Engineer: The target is an Arm DNA-binding domain-containing protein from Ruegeria.

Target sequence: MFKLAKRAVEGLSIEAKEYLVWDRDMRGFGLRLYPSNKKTYPVQYRAGRRTRRITIGQHGVLTVEEARTQAKQPLGDVARVGPFR

Starting nanobody: DVQLQASGGGSVQAGGSLRLSCVASQNILRFYQMGWYRQVPGSQRERVALIIDESTLYAGSVEGRFTISRDNAKNSIYLQMNNLKPEDSAVYYCRADSRGSYWGQGTQVTVSS

The predicted pose of the binder on its target:
């Protein structure tokens, strides 16, 4: 299990293929690393029988803590305004 | 200027265990990540495990069987490999990152059925 904090996000290495790392503390919150060194923050959740994944933003525009805070809103928005999927 | 010395490889039957060691020539606290990679001839080196602070990440093929650990006092990381399979046979390399990436010379692991 991986704790996504500033040091980990900035320390994770580039690999030949893109990869995902899921946060230990916030289920469904993660980091996707691209071979280009681009880093994005996905949020994944269950909506009924389907798994949904959205991208909050990119590291560098957002810090990991800003992304974590924003990740809470997609779950709240889905619960508040639409079917939970 | 950083040297990594990997050791602990060898031959073992399937189902067996091995423990790899990697000793750094400098204080490993200066590295923001360390890890283990493996390579079969003709293939790309692939990440097996990494450690950043207390966090660990494993390749899916080894999760639950392999454990990376760190001993700061001995400037070392380890890879405990349990329930070894023939597909785990490879040269294993340790890696450490700071301003650049540093690699050990590798240690051969051979798992026979």
């Amino acid at each position: 299990m991986f704790k996504l904090a500033k040091r980990a996000v900035e320390g994770l290495s580039i690999e030949a293929k893109e990869y995902l790392v899921w946060d230990r503390d916030m289920r469904g919150f993660g980091l996707r690393l691209y071979p280009s060194n681009k880093k994005t923050y996905p949020v994944q959740y269950r909506a009924g029988r389907r798994t949904r994944r959205i991208t909050i933003g990119q590291h560098g525009v957002l810090t990991v803590e800003e992304a974590r805070t924003q990740a809470k809103q997609p779950l709240g928005d889905v619960a508040r305004v639409g079917p939970f999927r | 200027d950083v040297q990594l010395q990997a050791s602990g490889g060898g031959s073992v039957q399937a189902g067996g265990s091995l423990r790899l060691s990697c000793v750094a020539s400098q204080n490993i606290l200066r590295f923001y990540q360390m890890g283990w990679y493996r390579q079969v001839p003709g293939s790309q080196r692939e990440r097996v495990a990494l450690i950043i602070d207390e966090s660990t990440l494993y390749a899916g093929s080894v999760e639950g069987r392999f454990t990376i650990s760190r001993d700061n006092a001995k400037n070392s990381i380890y890879l405990q490999m349990n329930n070894l399979k023939p597909e785990d046979s490879a040269v294993y390399y340790c890696r450490a990152d700071s301003r650049g990436s540093y690699w050990g010379q590798g240690t051969q692991v051979t798992v026979s059925s």

Analyst: All structures here, and all verdicts on whether a swap helps or hurts binding, are computed rather than measured.

Engineer: Numbering sequentially along each chain, does T56W in the binder's CDR2 raise, lower or preserve binding?

Analyst: It lowers predicted binding. Thr56 only grazes the target's Met1 and Phe2, and with tryptophan there is no reliable pose. The large ring may be hard to fit at this edge. The starting design remains the incumbent.

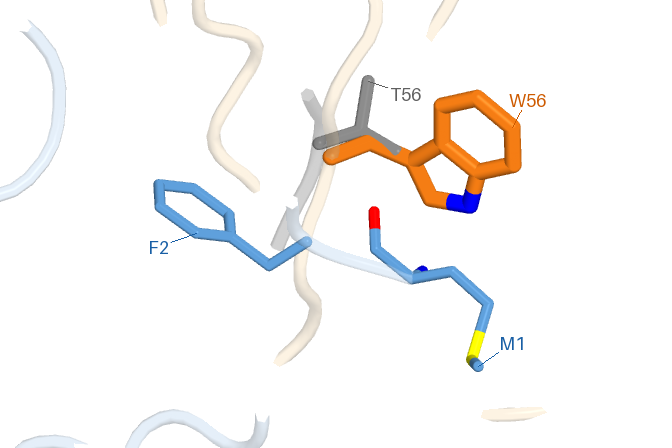
T56W beside target Met1 and Phe2, with the old side chain gray, the new one orange and target residues blue. Each close-up shows one of several predicted models, with close polar atoms joined by dashes; some don't hold up in repeat predictions, and the text doesn't count them.

Engineer: What is your best estimate for Q33G in CDR1: does it strengthen, weaken or preserve binding?

Analyst: Preserves it, by this estimate, so the incumbent stays. Gln33 hydrogen-bonds to the backbone of target Ser13, while glycine makes no lasting contact. Binder Leu50 also loses its packing against target Phe2 and Leu12, but binder Arg47 gains a hydrogen bond to Ser13, which may compensate.

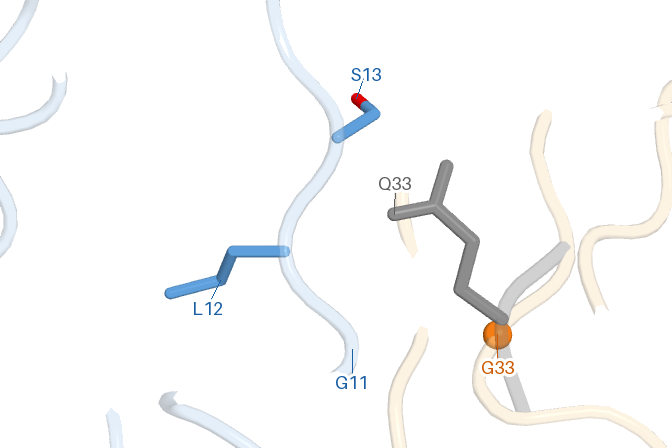
Q33G with target Gly11, Leu12 and Ser13.

Engineer: How would you characterise the impact of I52M with S55Y, both in CDR2, on the bound state?

Analyst: It is predicted to be greatly destabilised. Ile52 nestles against target Phe2, Ala8, Gly11 and Leu12, while Ser55 touches Phe2 and hydrogen-bonds to the backbone of target Lys3. The variant cannot be placed with confidence. Crowding is plausible, but neither swap can be blamed alone.

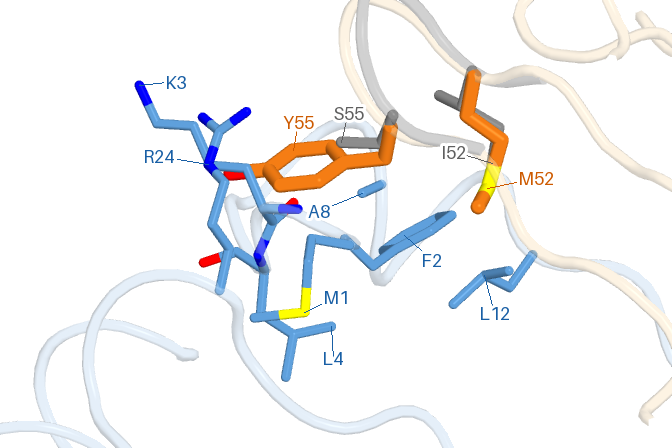
I52M and S55Y laid onto the earlier design's pose, near target Phe2, Lys3, Ala8 and Leu12.

Engineer: Any binding benefit from S55D?

Analyst: None. It's a large predicted liability, with no dependable pose. Serine's neutral hydroxyl gives way to a charged carboxylate, which may be costly to strip of water beside the target's Phe2 ring and Lys3 backbone.

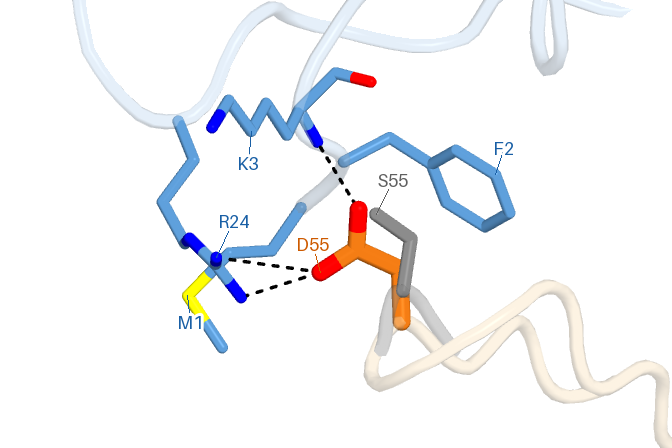
S55D with target Met1, Phe2, Lys3 and Arg24.

Engineer: Does Q33G together with S55N raise, lower or preserve binding?

Analyst: It roughly preserves predicted binding, and neither swap is adopted this round. Asn55 keeps serine's contacts and adds packing against target Lys3. Gly33 again loses the bond to target Ser13, which binder Tyr37 and Arg47 now engage. Binder Leu50 lets go of target Phe2, and binder Leu57 of target Tyr19. Since Q33G alone is also neutral, position 55 seems to tolerate an uncharged amide.

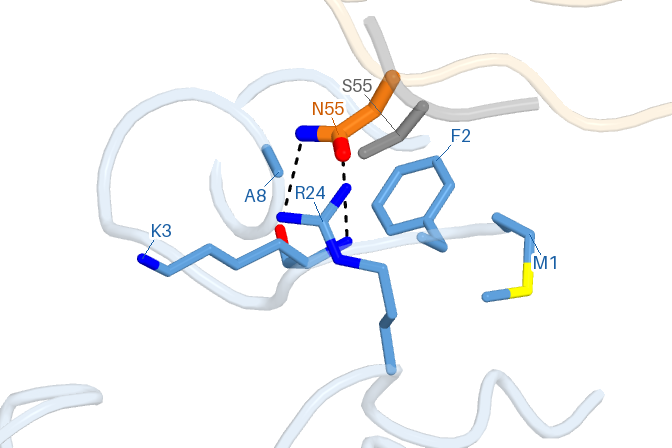
S55N with target Phe2, Lys3 and their neighbours.

Engineer: Would you estimate that I52N strengthens, weakens or preserves binding?

Analyst: Weakens it sharply, by this estimate, and no trustworthy pose emerges. Isoleucine covers the nonpolar patch formed by target Phe2, Ala8, Gly11 and Leu12. A polar amide is probably a poor match for that surface.

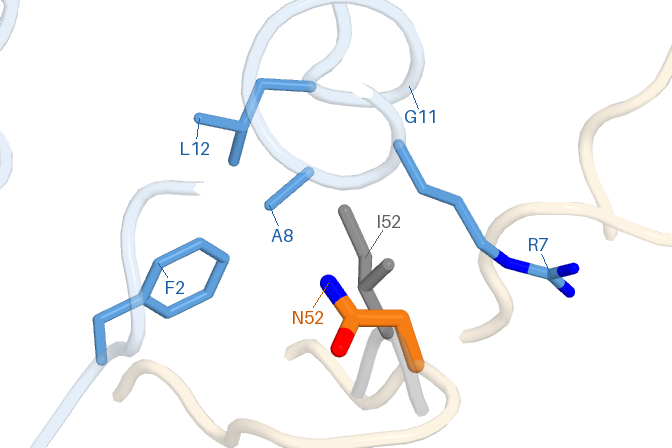
I52N laid onto the earlier design's pose, with target Phe2, Ala8, Gly11 and Leu12.

Engineer: How does Y32K in CDR1, combined with S55N, affect the bound state?

Analyst: The modelled bound state is greatly stabilised, and this becomes the incumbent, carrying both swaps forward. Tyr32 skims target Arg7 and Gly11, whereas Lys32 skims Glu10 and Gly11. Asn55 retains the contact with target Phe2 and the bond to the Lys3 backbone. Binder Gln33 trades its bond to the backbone of target Ser13 for bonds to that residue's side chain and the Gly11 backbone, while binder Ile52 loses touch with Phe2.

Lysine may benefit from the negative charge of Glu10, but no salt bridge appears. Without Y32K on its own, the credit belongs to the pair.

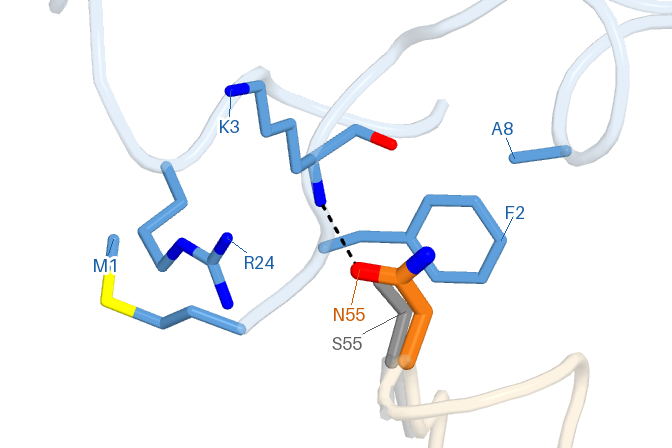
S55N near target Met1, Phe2, Lys3, Ala8 and Arg24.

Engineer: Any binding benefit from L57F in CDR2?

Analyst: None. The prediction is far worse. In the incumbent, Leu57 rests against target Phe2, and the phenylalanine variant has no convincing pose. Both side chains are hydrophobic, so the trouble may be the ring's size and flat shape.

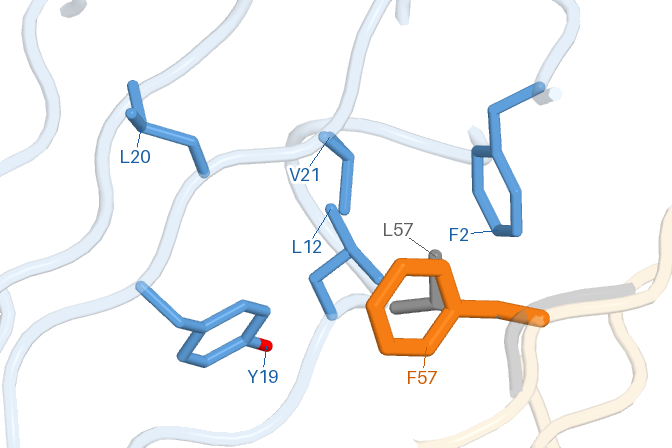
L57F with target Phe2, Leu12, Tyr19 and Val21.

Engineer: Does K32T in CDR1 with L50F in CDR2 raise, lower or preserve binding?

Analyst: It lowers predicted binding steeply and leaves the pose uncertain. Lys32 only brushes target Glu10 and Gly11, while Leu50 leans on target Leu12. Losing the charge could matter, as could forcing a ring into leucine's space, and this round cannot separate them.

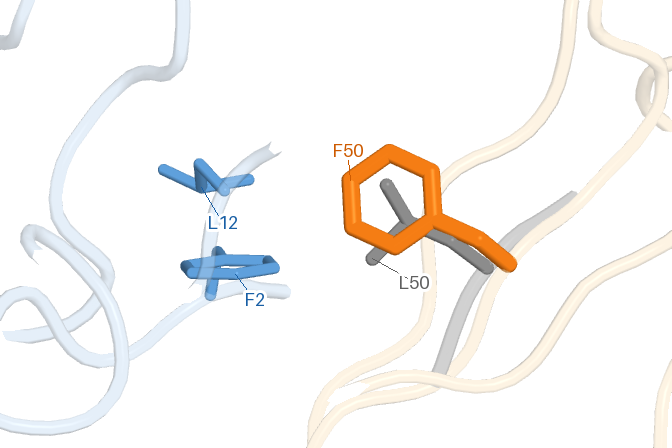
L50F with target Phe2 and Leu12.

Engineer: Could you give me your best estimate for Q33N?

Analyst: It strengthens binding, by this estimate, and joins Y32K and S55N in the new incumbent. The shorter amide keeps the hydrogen bond to the backbone of target Gly11 but gives up the one to Ser13. Binder Arg47 now bonds to Ser13, binder Leu50 packs against it, and binder Ile52 regains target Phe2. Shortening the side chain may let its neighbours settle closer.

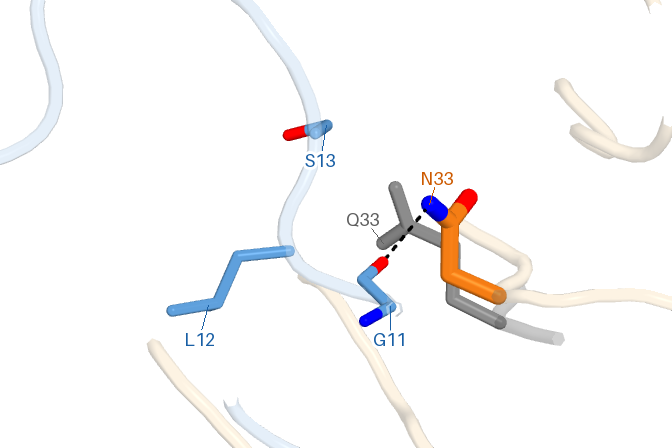
Q33N with target Gly11, Leu12 and Ser13.

Engineer: How would you characterise the impact of F31E, in CDR1, on the bound state?

Analyst: It is strongly destabilised in the prediction. Phe31 hardly reaches target Arg7, whereas Glu31 hydrogen-bonds to it through the binder's backbone, with no salt bridge. Binder Asn33 gains packing against target Gly11, but binder Leu50 loses target Leu12 and Ser13. That lost packing may outweigh the new bond.

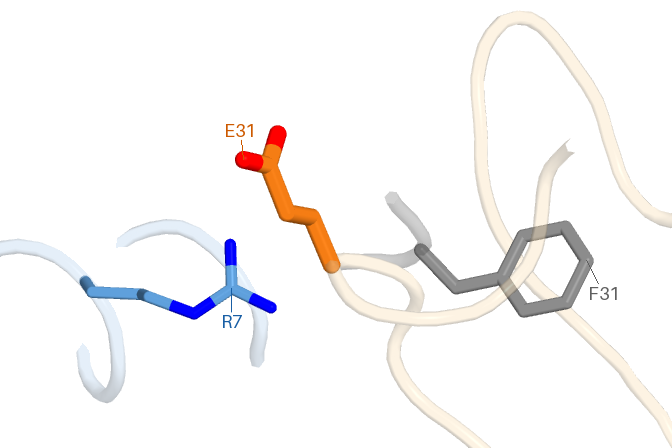
F31E beside target Arg7, with the old binder laid onto the new pose.

Engineer: Any binding benefit from L50M with I52L?

Analyst: None. The pair is a predicted liability. Met50 keeps target Leu12 and exchanges Ser13 for Phe2, while Leu52 touches the same residues as isoleucine. Binder Lys32 gains packing against target Gly11, and binder Asn33 and Asp97 gain bonds to Ser13. Binder Arg47, however, loses its Ser13 bond and its packing against target Glu15. Even conservative swaps may shift the fit, though neither is singled out here.

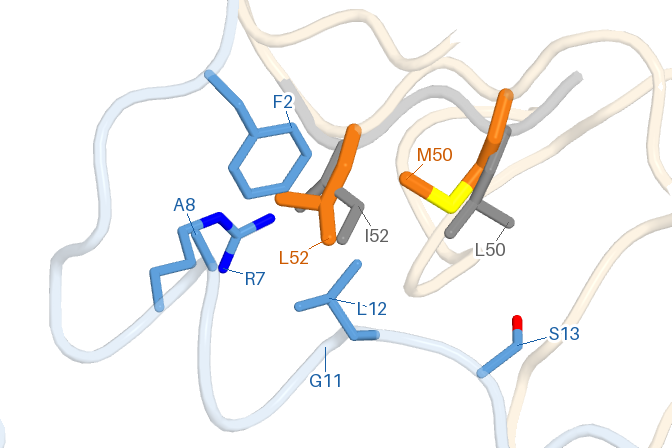
L50M and I52L with target Phe2, Ala8, Gly11, Leu12 and Ser13.

Engineer: Does N33Y raise, lower or preserve binding?

Analyst: It lowers computed binding by a wide margin. The amide that bonds to the backbone of target Gly11 is gone, and no reliable pose remains. Since glycine is tolerated here in the starting design, tyrosine's bulk seems a likelier cause than the lost bond alone.

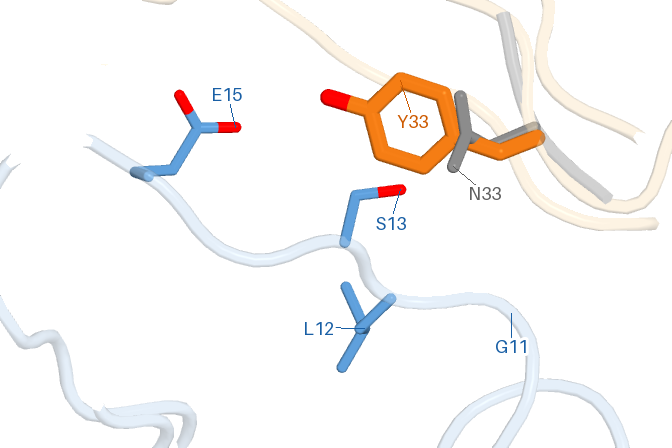
N33Y with target Gly11, Leu12, Ser13 and Glu15.

Engineer: By your estimate, does D97N in CDR3 strengthen, weaken or preserve binding?

Analyst: Weakens it, by this estimate. Asp97 makes only glancing contact with target Ser13. Asn97 hydrogen-bonds to it, as does binder Asn33, but binder Arg47 loses its own bond there, and binder Leu50 comes away from target Leu12 and Ser13. The new bonds appear to displace more useful contacts.

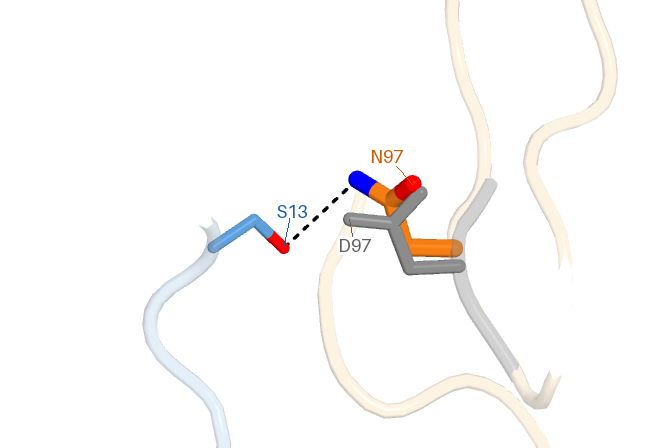
D97N beside target Ser13.

Engineer: What do I52Y and L57M together do to the bound state?

Analyst: They are predicted to destabilise it severely. In the incumbent, Ile52 covers its nonpolar patch and Leu57 lies against target Phe2 and Val21. The variant has no dependable placement. Tyrosine may be too large for the patch, but methionine's share of the damage is unknown.

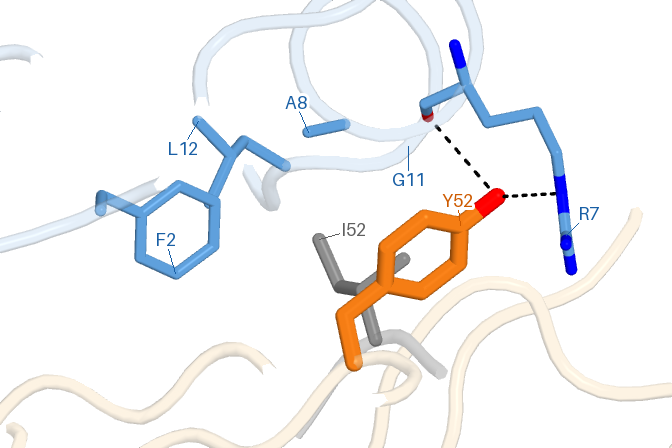
I52Y with target Phe2, Arg7, Ala8, Gly11 and Leu12.

Engineer: Any binding benefit from D53S in CDR2 with D97T in CDR3?

Analyst: None. They are a major predicted liability, and the pose is unresolved. Asp53 packs against target Arg7 and forms a salt bridge that serine cannot supply, whereas Asp97 just skirts target Ser13. The lost bridge is a natural suspect, but D97N alone also hurts, so either position could contribute.

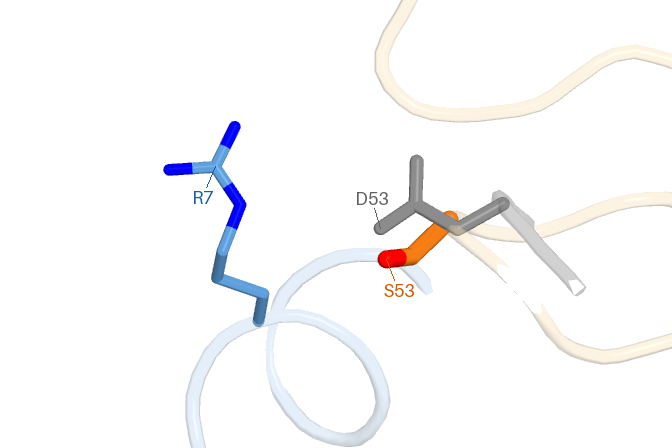
D53S beside target Arg7.

Engineer: Does L57Y raise, lower or preserve binding?

Analyst: It lowers predicted binding greatly. Tyr57 touches target Phe2 and Val21 just as leucine does, so the contacts don't explain the drop. Taken with L57F, it suggests that aromatic rings suit this position poorly.

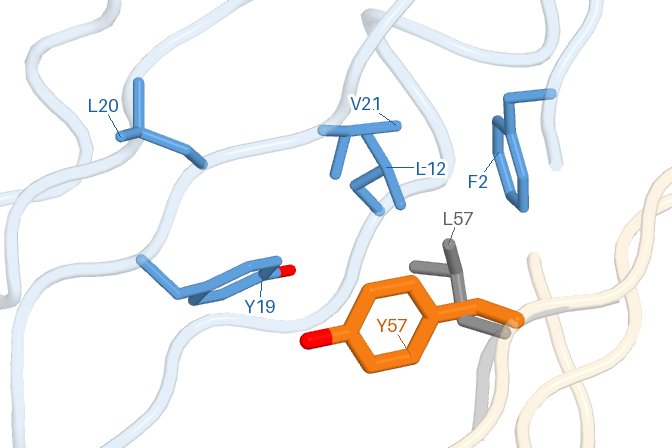
L57Y with target Phe2, Tyr19 and Val21.

Engineer: What is your best estimate for L57S?

Analyst: It weakens binding greatly, by this estimate. Ser57 still reaches target Phe2 but not Val21. Binder Arg47 loses its hydrogen bonds to target Ser13 and Tyr19 and its packing against Glu15. New contacts from binder Lys32, Asn33 and Asn55, to target Gly11, Ser13 and Lys3 respectively, apparently cannot compensate. With both rings and a small polar group faring badly, leucine's size and shape seem to matter.

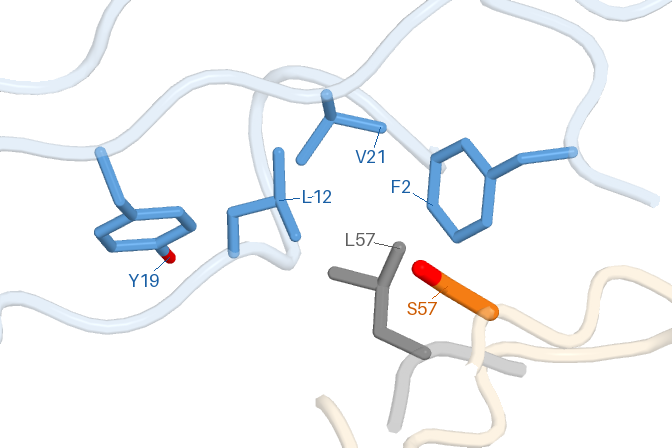
L57S with target Phe2, Leu12, Tyr19 and Val21.

Engineer: Which design is best overall?

Analyst: The incumbent carrying Y32K, Q33N and S55N. Its predicted binding is far better than the starting design's, and its interface is modelled with confidence.

Final sequence: DVQLQASGGGSVQAGGSLRLSCVASQNILRFKNMGWYRQVPGSQRERVALIIDENTLYAGSVEGRFTISRDNAKNSIYLQMNNLKPEDSAVYYCRADSRGSYWGQGTQVTVSS

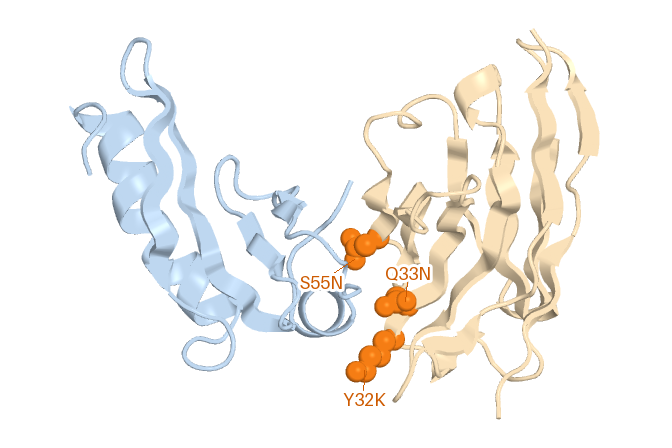
The whole final complex, with the target pale blue, the binder pale orange and the side chains from Y32K, Q33N and S55N as orange spheres.

Engineer: What does this target want from a binder?

Analyst: The predictions favor medium-sized aliphatic side chains in CDR2. Binder Ile52 covers target Phe2, Ala8, Gly11 and Leu12, binder Leu50 meets target Leu12 and Ser13, and binder Leu57 meets target Phe2 and Val21.

Around that core, they favor compact, neutral hydrogen-bonding groups, with binder Asn33 and Asn55 reaching the target backbone at Gly11 and Lys3. Complementary charges complete the site: binder Asp53 pairs with target Arg7, while the binder's framework Arg47 and CDR3 Arg95 pair with target Glu15. Framework Tyr37 also bonds to Glu15, and Arg47 to target Ser13 and Tyr19, though no swap tests positions 37, 47 or 95. Binder Lys32 is favored in combination with Asn55.

In the binder, the predictions argue against aromatic rings at 33, 56 and 57, small polar residues at 52 and 57, and negative charge at 31 and 55. They also favor keeping Phe31 and Asp97 despite their faint contacts, since the single swaps there add a hydrogen bond yet lose Leu50's packing and fare worse.